Designing a small helical binder for a hydrogenase maturation protease

The site on this hydrogenase maturation protease from Insolitispirillum peregrinum poses a problem of mixed chemistry. Nonpolar side chains, which favor burial, lie among polar groups that need new partners once a binder displaces their water. Structures and outcomes here are all computed, and no statement about binding has been tested by experiment.

Target sequence: MSERLTLILGLGQPGQGDAACGLQVAETLKASALATDPSVVIMTHIGDGEALLHLLRTFERVILIGGMMPFRKEPDYHGGKIVELCDWQINLPLAMDWASPARGLSITNALALAYSTGAWPDRLMVYGITGEQWWPGAPLSDEVQAILPEISQRITATVSAWLGHP

Starting design, a 71-residue minibinder: EDVVEYLEEQFNALKKYTEGLSQKNRKRLFKFFLKAVERIPILFEDDERIKEEIKELMKNIKKVLDEYEKQ

Predicted starting complex, target first:
């Protein structure tokens, strides 16, 4: 079956603080008008790169949403910020990576592998959210919670434009 | 947990997942990974262990890239 659909993929770790934020955004979008479009598929996943690599081969347009963790917190670092990356920007080195399992293929490397092999969707957009807390049992931080409506609105606008809607 | 261990694991994963790819594609992928790794010594300029270990990882990545340049 040809997957000429738009995938909105929330990546994250349930119950792991801000690592769950992509899952929350995806659930919000499933309840929105965007979910009524039959060409839009909204999914969640725990954020391993091998699964992502498979999904990138099957969808024409992809939105990725997830929490970002800095390799080291710099003095001006703030949680609750939106990191938007389009196709060409995924090759830019970043001082952070996805808040996801460390073992196995990372999301970043899965994206790089897909890009290098030409198994890339027609369009891809990353919506990263910088996090503050990631420990087991933690809730979403206030900073991340506050930005969720804004990122949901941006994703809706992007997908609407992709589908040719004003 | 440890940024060095994480990046070394990713280097090994990349080698595994690229075994069947063209040299051009493997070169592009390892160049991208090297650029990301090169940022780490800057972020950890006050940590001599991390800088030394990442420098060694960068040498290993460059060795892989040099093999592709000769072909």
């Amino acid at each position: 079956m040809s997957e000429r659909l738009t995938l909105i993929l929330g990546l994250g770790q349930p119950g792991q603080g801000d690592a769950a934020c992509g899952l929350q955004v995806a659930e919000t979008l499933k309840a929105s008008a965007l979910a009524t479009d039959p060409s839009v598929v909204i999914m969640t996943h725990i954020g391993d790169g091998e699964a992502l690599l498979h999904l990138l081969r099957t969808f024409e347009r992809v939105i990725l949403i997830g929490g970002m963790m800095p390799f080291r917190k710099e003095p001006d670092y703030h949680g609750g910020k939106i990191v938007e990356l389009c196709d060409w920007q995924i090759n830019l080195p970043l001082a952070m990576d996805w808040a996801s399992p460390a073992r196995g293929l990372s999301i970043t490397n899965a994206l790089a592998l897909a890009y290098s092999t030409g198994a890339w969707p027609d369009r891809l957009m990353v919506y990263g959210i910088t996090g503050e807390q990631w420990w087991p049992g933690a809730p979403l931080s206030d900073e991340v919670q506050a930005i969720l409506p804004e990122i949901s609105q941006r994703i809706t606008a992007t997908v609407s434009a992709w589908l040719g809607h004003p | 947990e440890d940024v060095v261990e994480y990046l070394e694991e990713q280097f090994n994963a990349l080698k595994k997942y690229t075994e069947g790819l063209s040299q051009k594609n493997r070169k592009r992928l390892f160049k991208f990974f090297l650029k990301a790794v090169e940022r780490i010594p800057i972020l950890f300029e006050d940590d001599e262990r991390i800088k030394e270990e990442i420098k060694e990882l960068m040498k290993n990545i460059k060795k892989v890239l040099d093999e592709y340049e000769k072909q």

The binder's first helix runs from target F71 past the G104–S106 loop to N109. Its second lies against target A112, L113 and S116, passes P93, and ends near F71 and R72. Every mutation is in the binder, and each variant is made from and compared with the template, the best design so far.

With L29F + D46A, predicted affinity is much lower. Binder L29, in the second helix, packs against target A112 and L113, while D46, in the following loop, forms a salt bridge with target R72. The variant has no reliable modelled pose, so crowding by the ring and loss of the charge pair both remain possible causes.

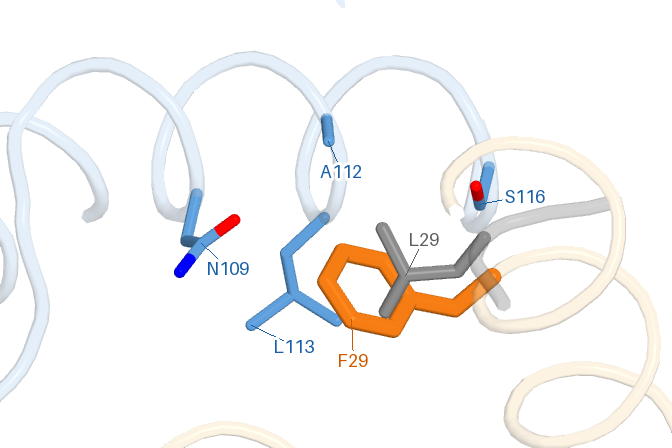
L29F is shown near target A112, L113 and S116, with the old side chain gray, the new one orange and target residues blue. Each close-up shows one of several predicted models, with close polar atoms joined by dashes; the discussion ignores those that don't recur across predictions.

A13I raises computed binding. In the first helix, alanine only grazes target G104 and L105, whereas isoleucine packs against both, probably filling spare room with nonpolar surface. Binder Y17 also gains contact with target L113, and L29 gains a backbone hydrogen bond to target S116. This variant becomes the template.

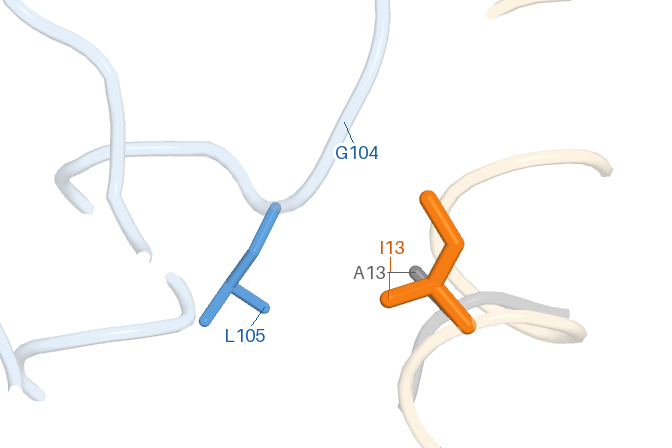
A13I is shown beside target G104 and L105.

Y6I + L43G sends computed binding sharply down. Binder Y6 rests on target F71 and hydrogen-bonds to D97; L43, late in the second helix, packs on target F71 and A95 and makes a backbone hydrogen bond to R72. Isoleucine lacks the hydroxyl, and glycine lacks a side chain and weakens helices. No trustworthy pose emerges to separate these effects.

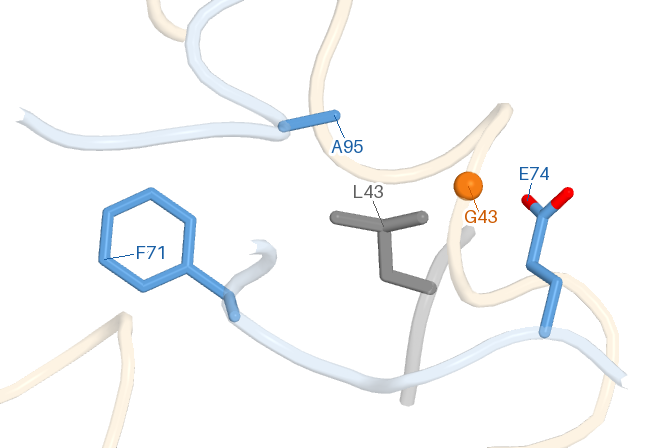
L43G is shown with target F71, E74 and A95.

For L43Q alone, predicted affinity is far lower. Glutamine only brushes target F71, R72 and E74, and the leucine's packing and backbone hydrogen bond are gone. A polar amide seems a poor replacement against the nonpolar F71 and A95, and lost packing here could also explain the glycine variant.

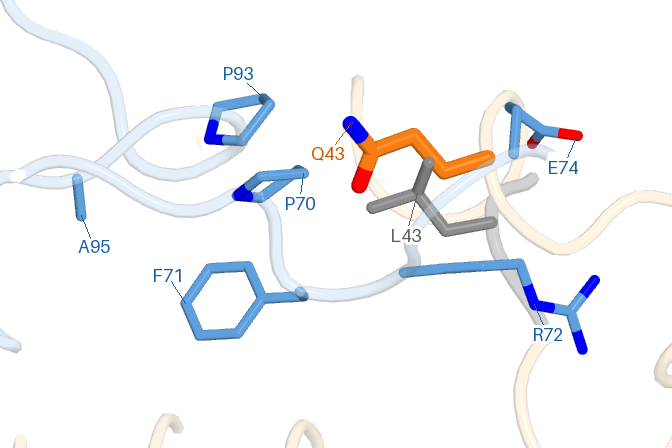
L43Q is shown among target F71, R72, E74 and A95.

Computed binding drops steeply with Y6K + L29I + F33L. The mutations replace the tyrosine on target F71 and D97, move the branch point of the leucine on A112 and L113, and shrink a second-helix residue that skims N109. With no dependable pose to inspect, the loss cannot be assigned to any one of them.

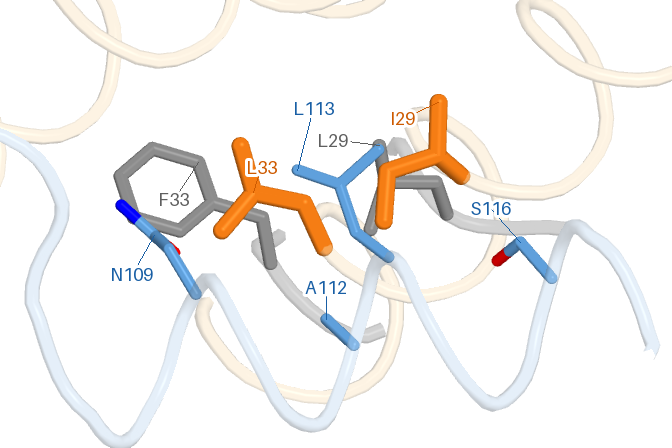
L29I and F33L are shown near target N109, A112, L113 and S116.

K35R + F44M gives much lower predicted affinity. Binder K35 makes only glancing contact with target P93, but F44, in the loop after the second helix, packs on F71 and R72. A flexible methionine may replace that flat ring poorly, though the pose is too uncertain to say and K35R may contribute.

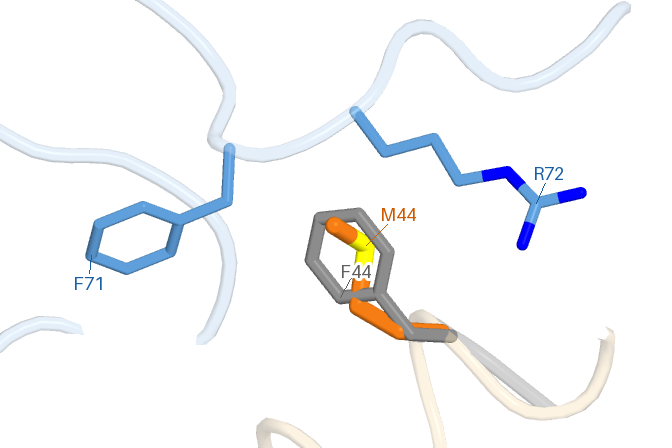
F44M is shown next to target F71 and R72.

With N25S + A36R, computed binding goes up greatly. Early in the second helix, asparagine merely rests against target S116; serine hydrogen-bonds to its backbone and packs on T117. Where alanine hardly reaches target P93, arginine lies along P93 and T108 and hydrogen-bonds to N109, pairing a long carbon chain with a polar tip. Binder R39 gains a hydrogen bond to the P93 backbone, and F32 trades target A112 for Y115. Either mutation could drive the gain, and both enter the template.

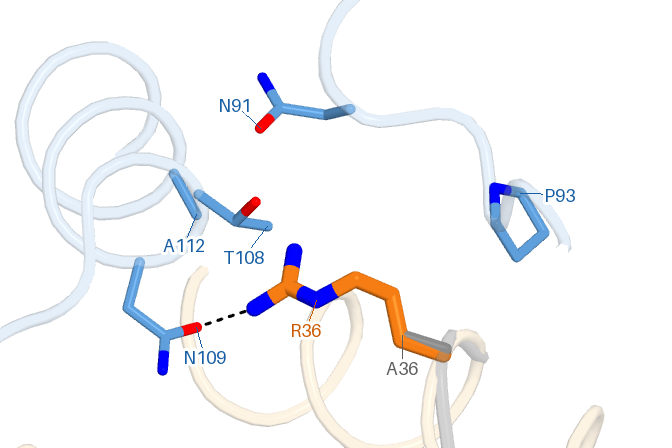
A36R is shown with target P93, T108 and N109.

R28L + F44Y leaves predicted affinity about the same. In the second helix, leucine keeps the packing on target S116 but gives up arginine's hydrogen bond to its backbone. Tyrosine stays against target R72 and exchanges packing on F71 for a hydrogen bond to that residue's backbone. The changes may be individually small or may cancel, and neither is kept.

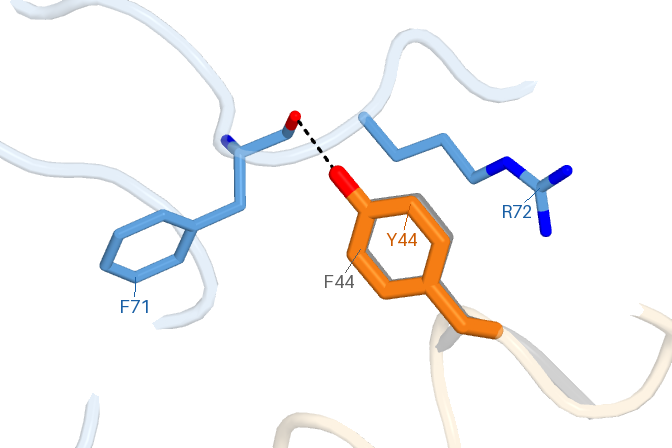
F44Y is shown against target F71 and R72.

Predicted affinity is far lower for Q10A + L29V + F33I. Binder Q10, in the first helix, hydrogen-bonds to the backbone of target G104 and S106 and to the side chains of S106 and N109. Alanine makes only a backbone hydrogen bond to N109. V29 loses target A112 and the hydrogen bond to S116, while I33 remains marginal. Dismantling the glutamine's network is a plausible cause, but it is not isolated.

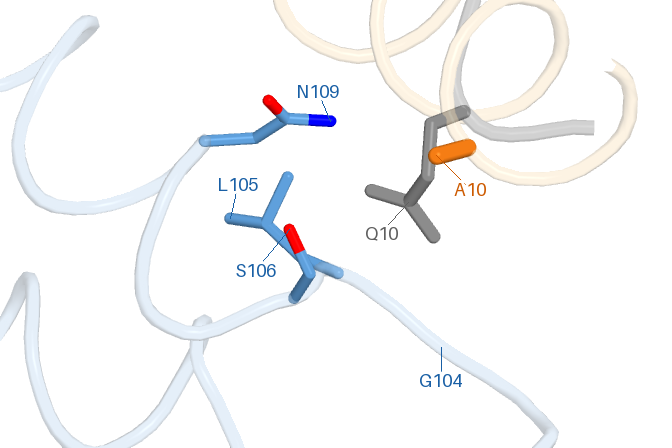
Q10A is shown with target G104, L105, S106 and N109.

T18A + R28L + F32L brings computed binding up. Binder T18 barely reaches target L113, and alanine has no lasting contact. L28 gives up the backbone hydrogen bond to target S116 but packs on both Y115 and S116. In the middle of the second helix, L32 keeps target N91 and shifts from Y115 to A112. The two leucines may share this surface more comfortably, although no single mutation can be credited. All three pass into the template.

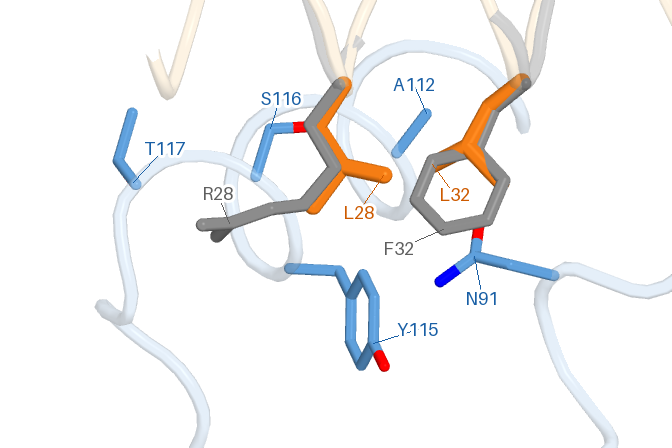
F32L and R28L are shown near target N91, A112, Y115 and S116.

L14W makes computed binding fall a long way. Leucine in the first helix packs on target N109 and L113, and tryptophan keeps both while adding A112. However, binder Q10 loses its packing on target S106, and S25 loses T117. The large ring probably disturbs the seating of its neighbors, so added contact at one position need not help the whole interface.

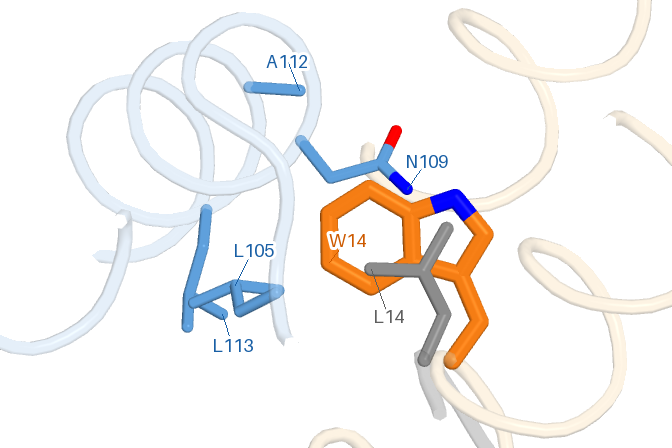
L14W is shown against target N109, A112 and L113.

For Y17I + R36T + R39H, predicted affinity is lower. Isoleucine preserves the tyrosine's packing on target L105 and L113. Threonine loses target T108 and scarcely reaches P93, while histidine stays on P93 without the hydrogen bond to its backbone. The contacts suggest that the arginines' reach is missed, without proving which mutation matters.

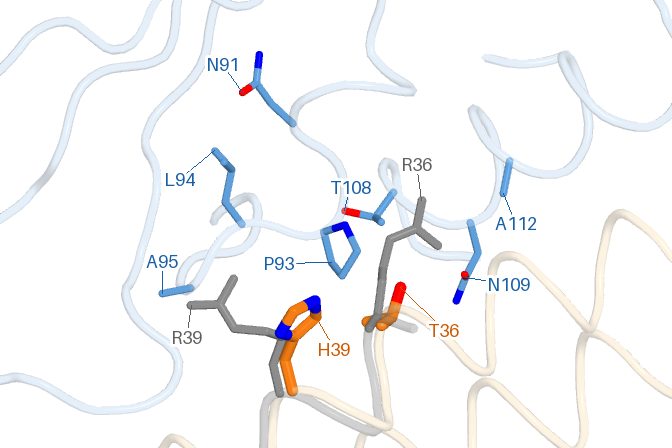
R36T and R39H are shown around target P93, T108 and N109.

On its own, F44Y leaves computed binding essentially unchanged. Tyrosine retains the packing on target F71 and R72 and adds a hydrogen bond to the F71 backbone. That bond may only repay the cost of taking the hydroxyl out of water. The template keeps phenylalanine.

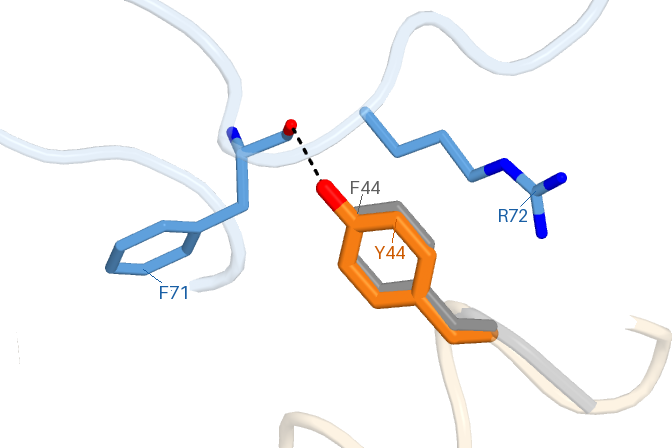
F44Y is shown beside target F71 and R72.

Predicted affinity holds about level with Y6R. The tyrosine's hydrogen bond to target D97 becomes a salt bridge. Either side chain apparently satisfies this carboxylate, perhaps because water competes with the charge pair, and tyrosine stays.

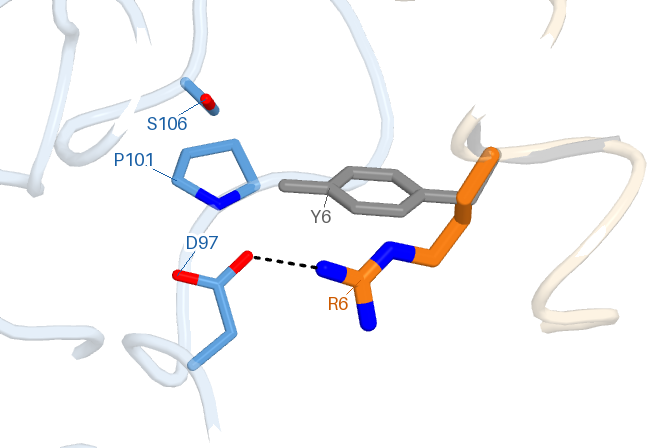
Y6R is shown with target D97, P101 and S106.

Y6V + L32F + F44E takes computed binding far down. Valine loses target D97, and glutamate loses F71 and R72, forming no steady salt bridge despite the nearby arginine. Binder L43 also loses its packing on F71 and its hydrogen bond to R72. F32 keeps target N91 and A112 and adds Y115, so the damage more likely lies at the F71 end.

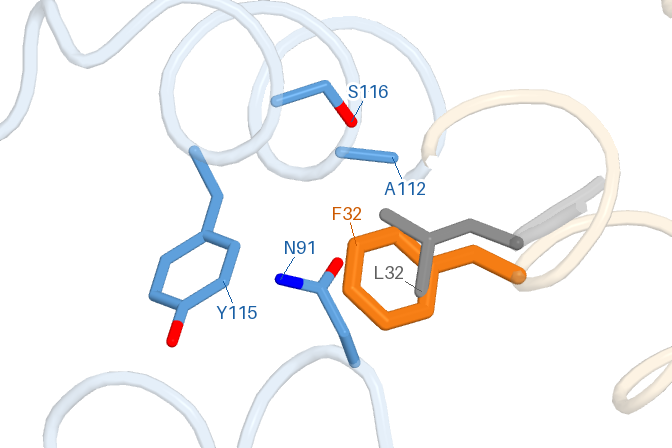
L32F is shown with target N91, A112, Y115 and S116.

With V3A + L14F + L28F, predicted affinity is much lower. Early in the first helix, alanine only grazes the target F71 that valine packs against. F14 keeps target N109 but loses L113, F28 retains Y115 and S116, and binder L32 loses A112. Poor fit of a ring at position 14 would agree with the tryptophan result, though the other mutations may contribute.

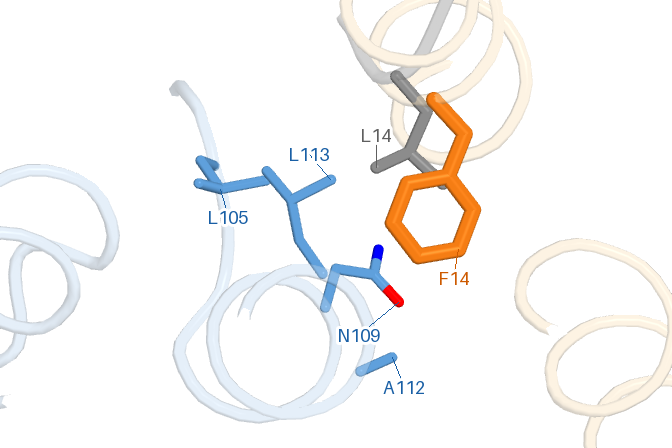
L14F is shown near target L105, N109, A112 and L113.

R39K produces no appreciable change in computed binding. Lysine gives up the hydrogen bond to the target P93 backbone but packs along P93, L94 and A95. The broader contact may offset the lost bond, and arginine is retained.

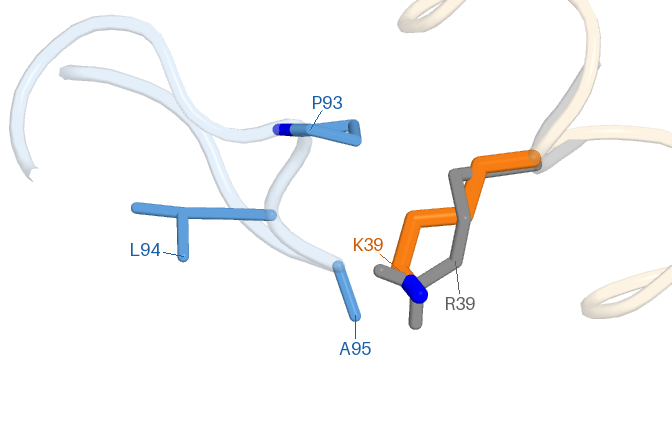
R39K is shown alongside target P93, L94 and A95.

The best design overall carries A13I + T18A + N25S + R28L + F32L + A36R. Its modelled interface is confident, and its predicted affinity is far higher than that of the starting design.

Final sequence: EDVVEYLEEQFNILKKYAEGLSQKSRKLLFKLFLKRVERIPILFEDDERIKEEIKELMKNIKKVLDEYEKQ

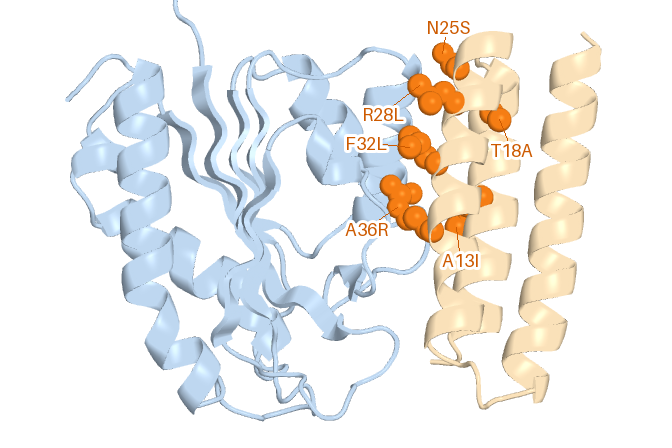
The final complex is shown with the target pale blue, the binder pale orange and the side chains that differ from the start as orange spheres.

The predictions favor closely fitted aliphatic side chains along much of this site. Single mutations support isoleucine at binder position 13 against target G104 and L105, leucine at 14 against N109 and L113, and leucine at 43 against F71 and A95. Combined mutations give less direct support to leucines at 28, 29 and 32 along target A112–S116. Position 44 accepts phenylalanine or tyrosine against F71 and R72.

Polar residues appear useful where they reach a specific target partner: binder Q10 at G104, S106 and N109, S25 at the S116 backbone, and tyrosine or arginine at 6 facing D97. Long basic side chains seem to suit the P93 region, with arginine at 36 and arginine or lysine at 39. The predictions argue against a bulky ring at 14 and a polar replacement at 43. More tentatively, since each came with other mutations, they discourage replacing L29, shortening Q10 or R36, and removing the ring at 44.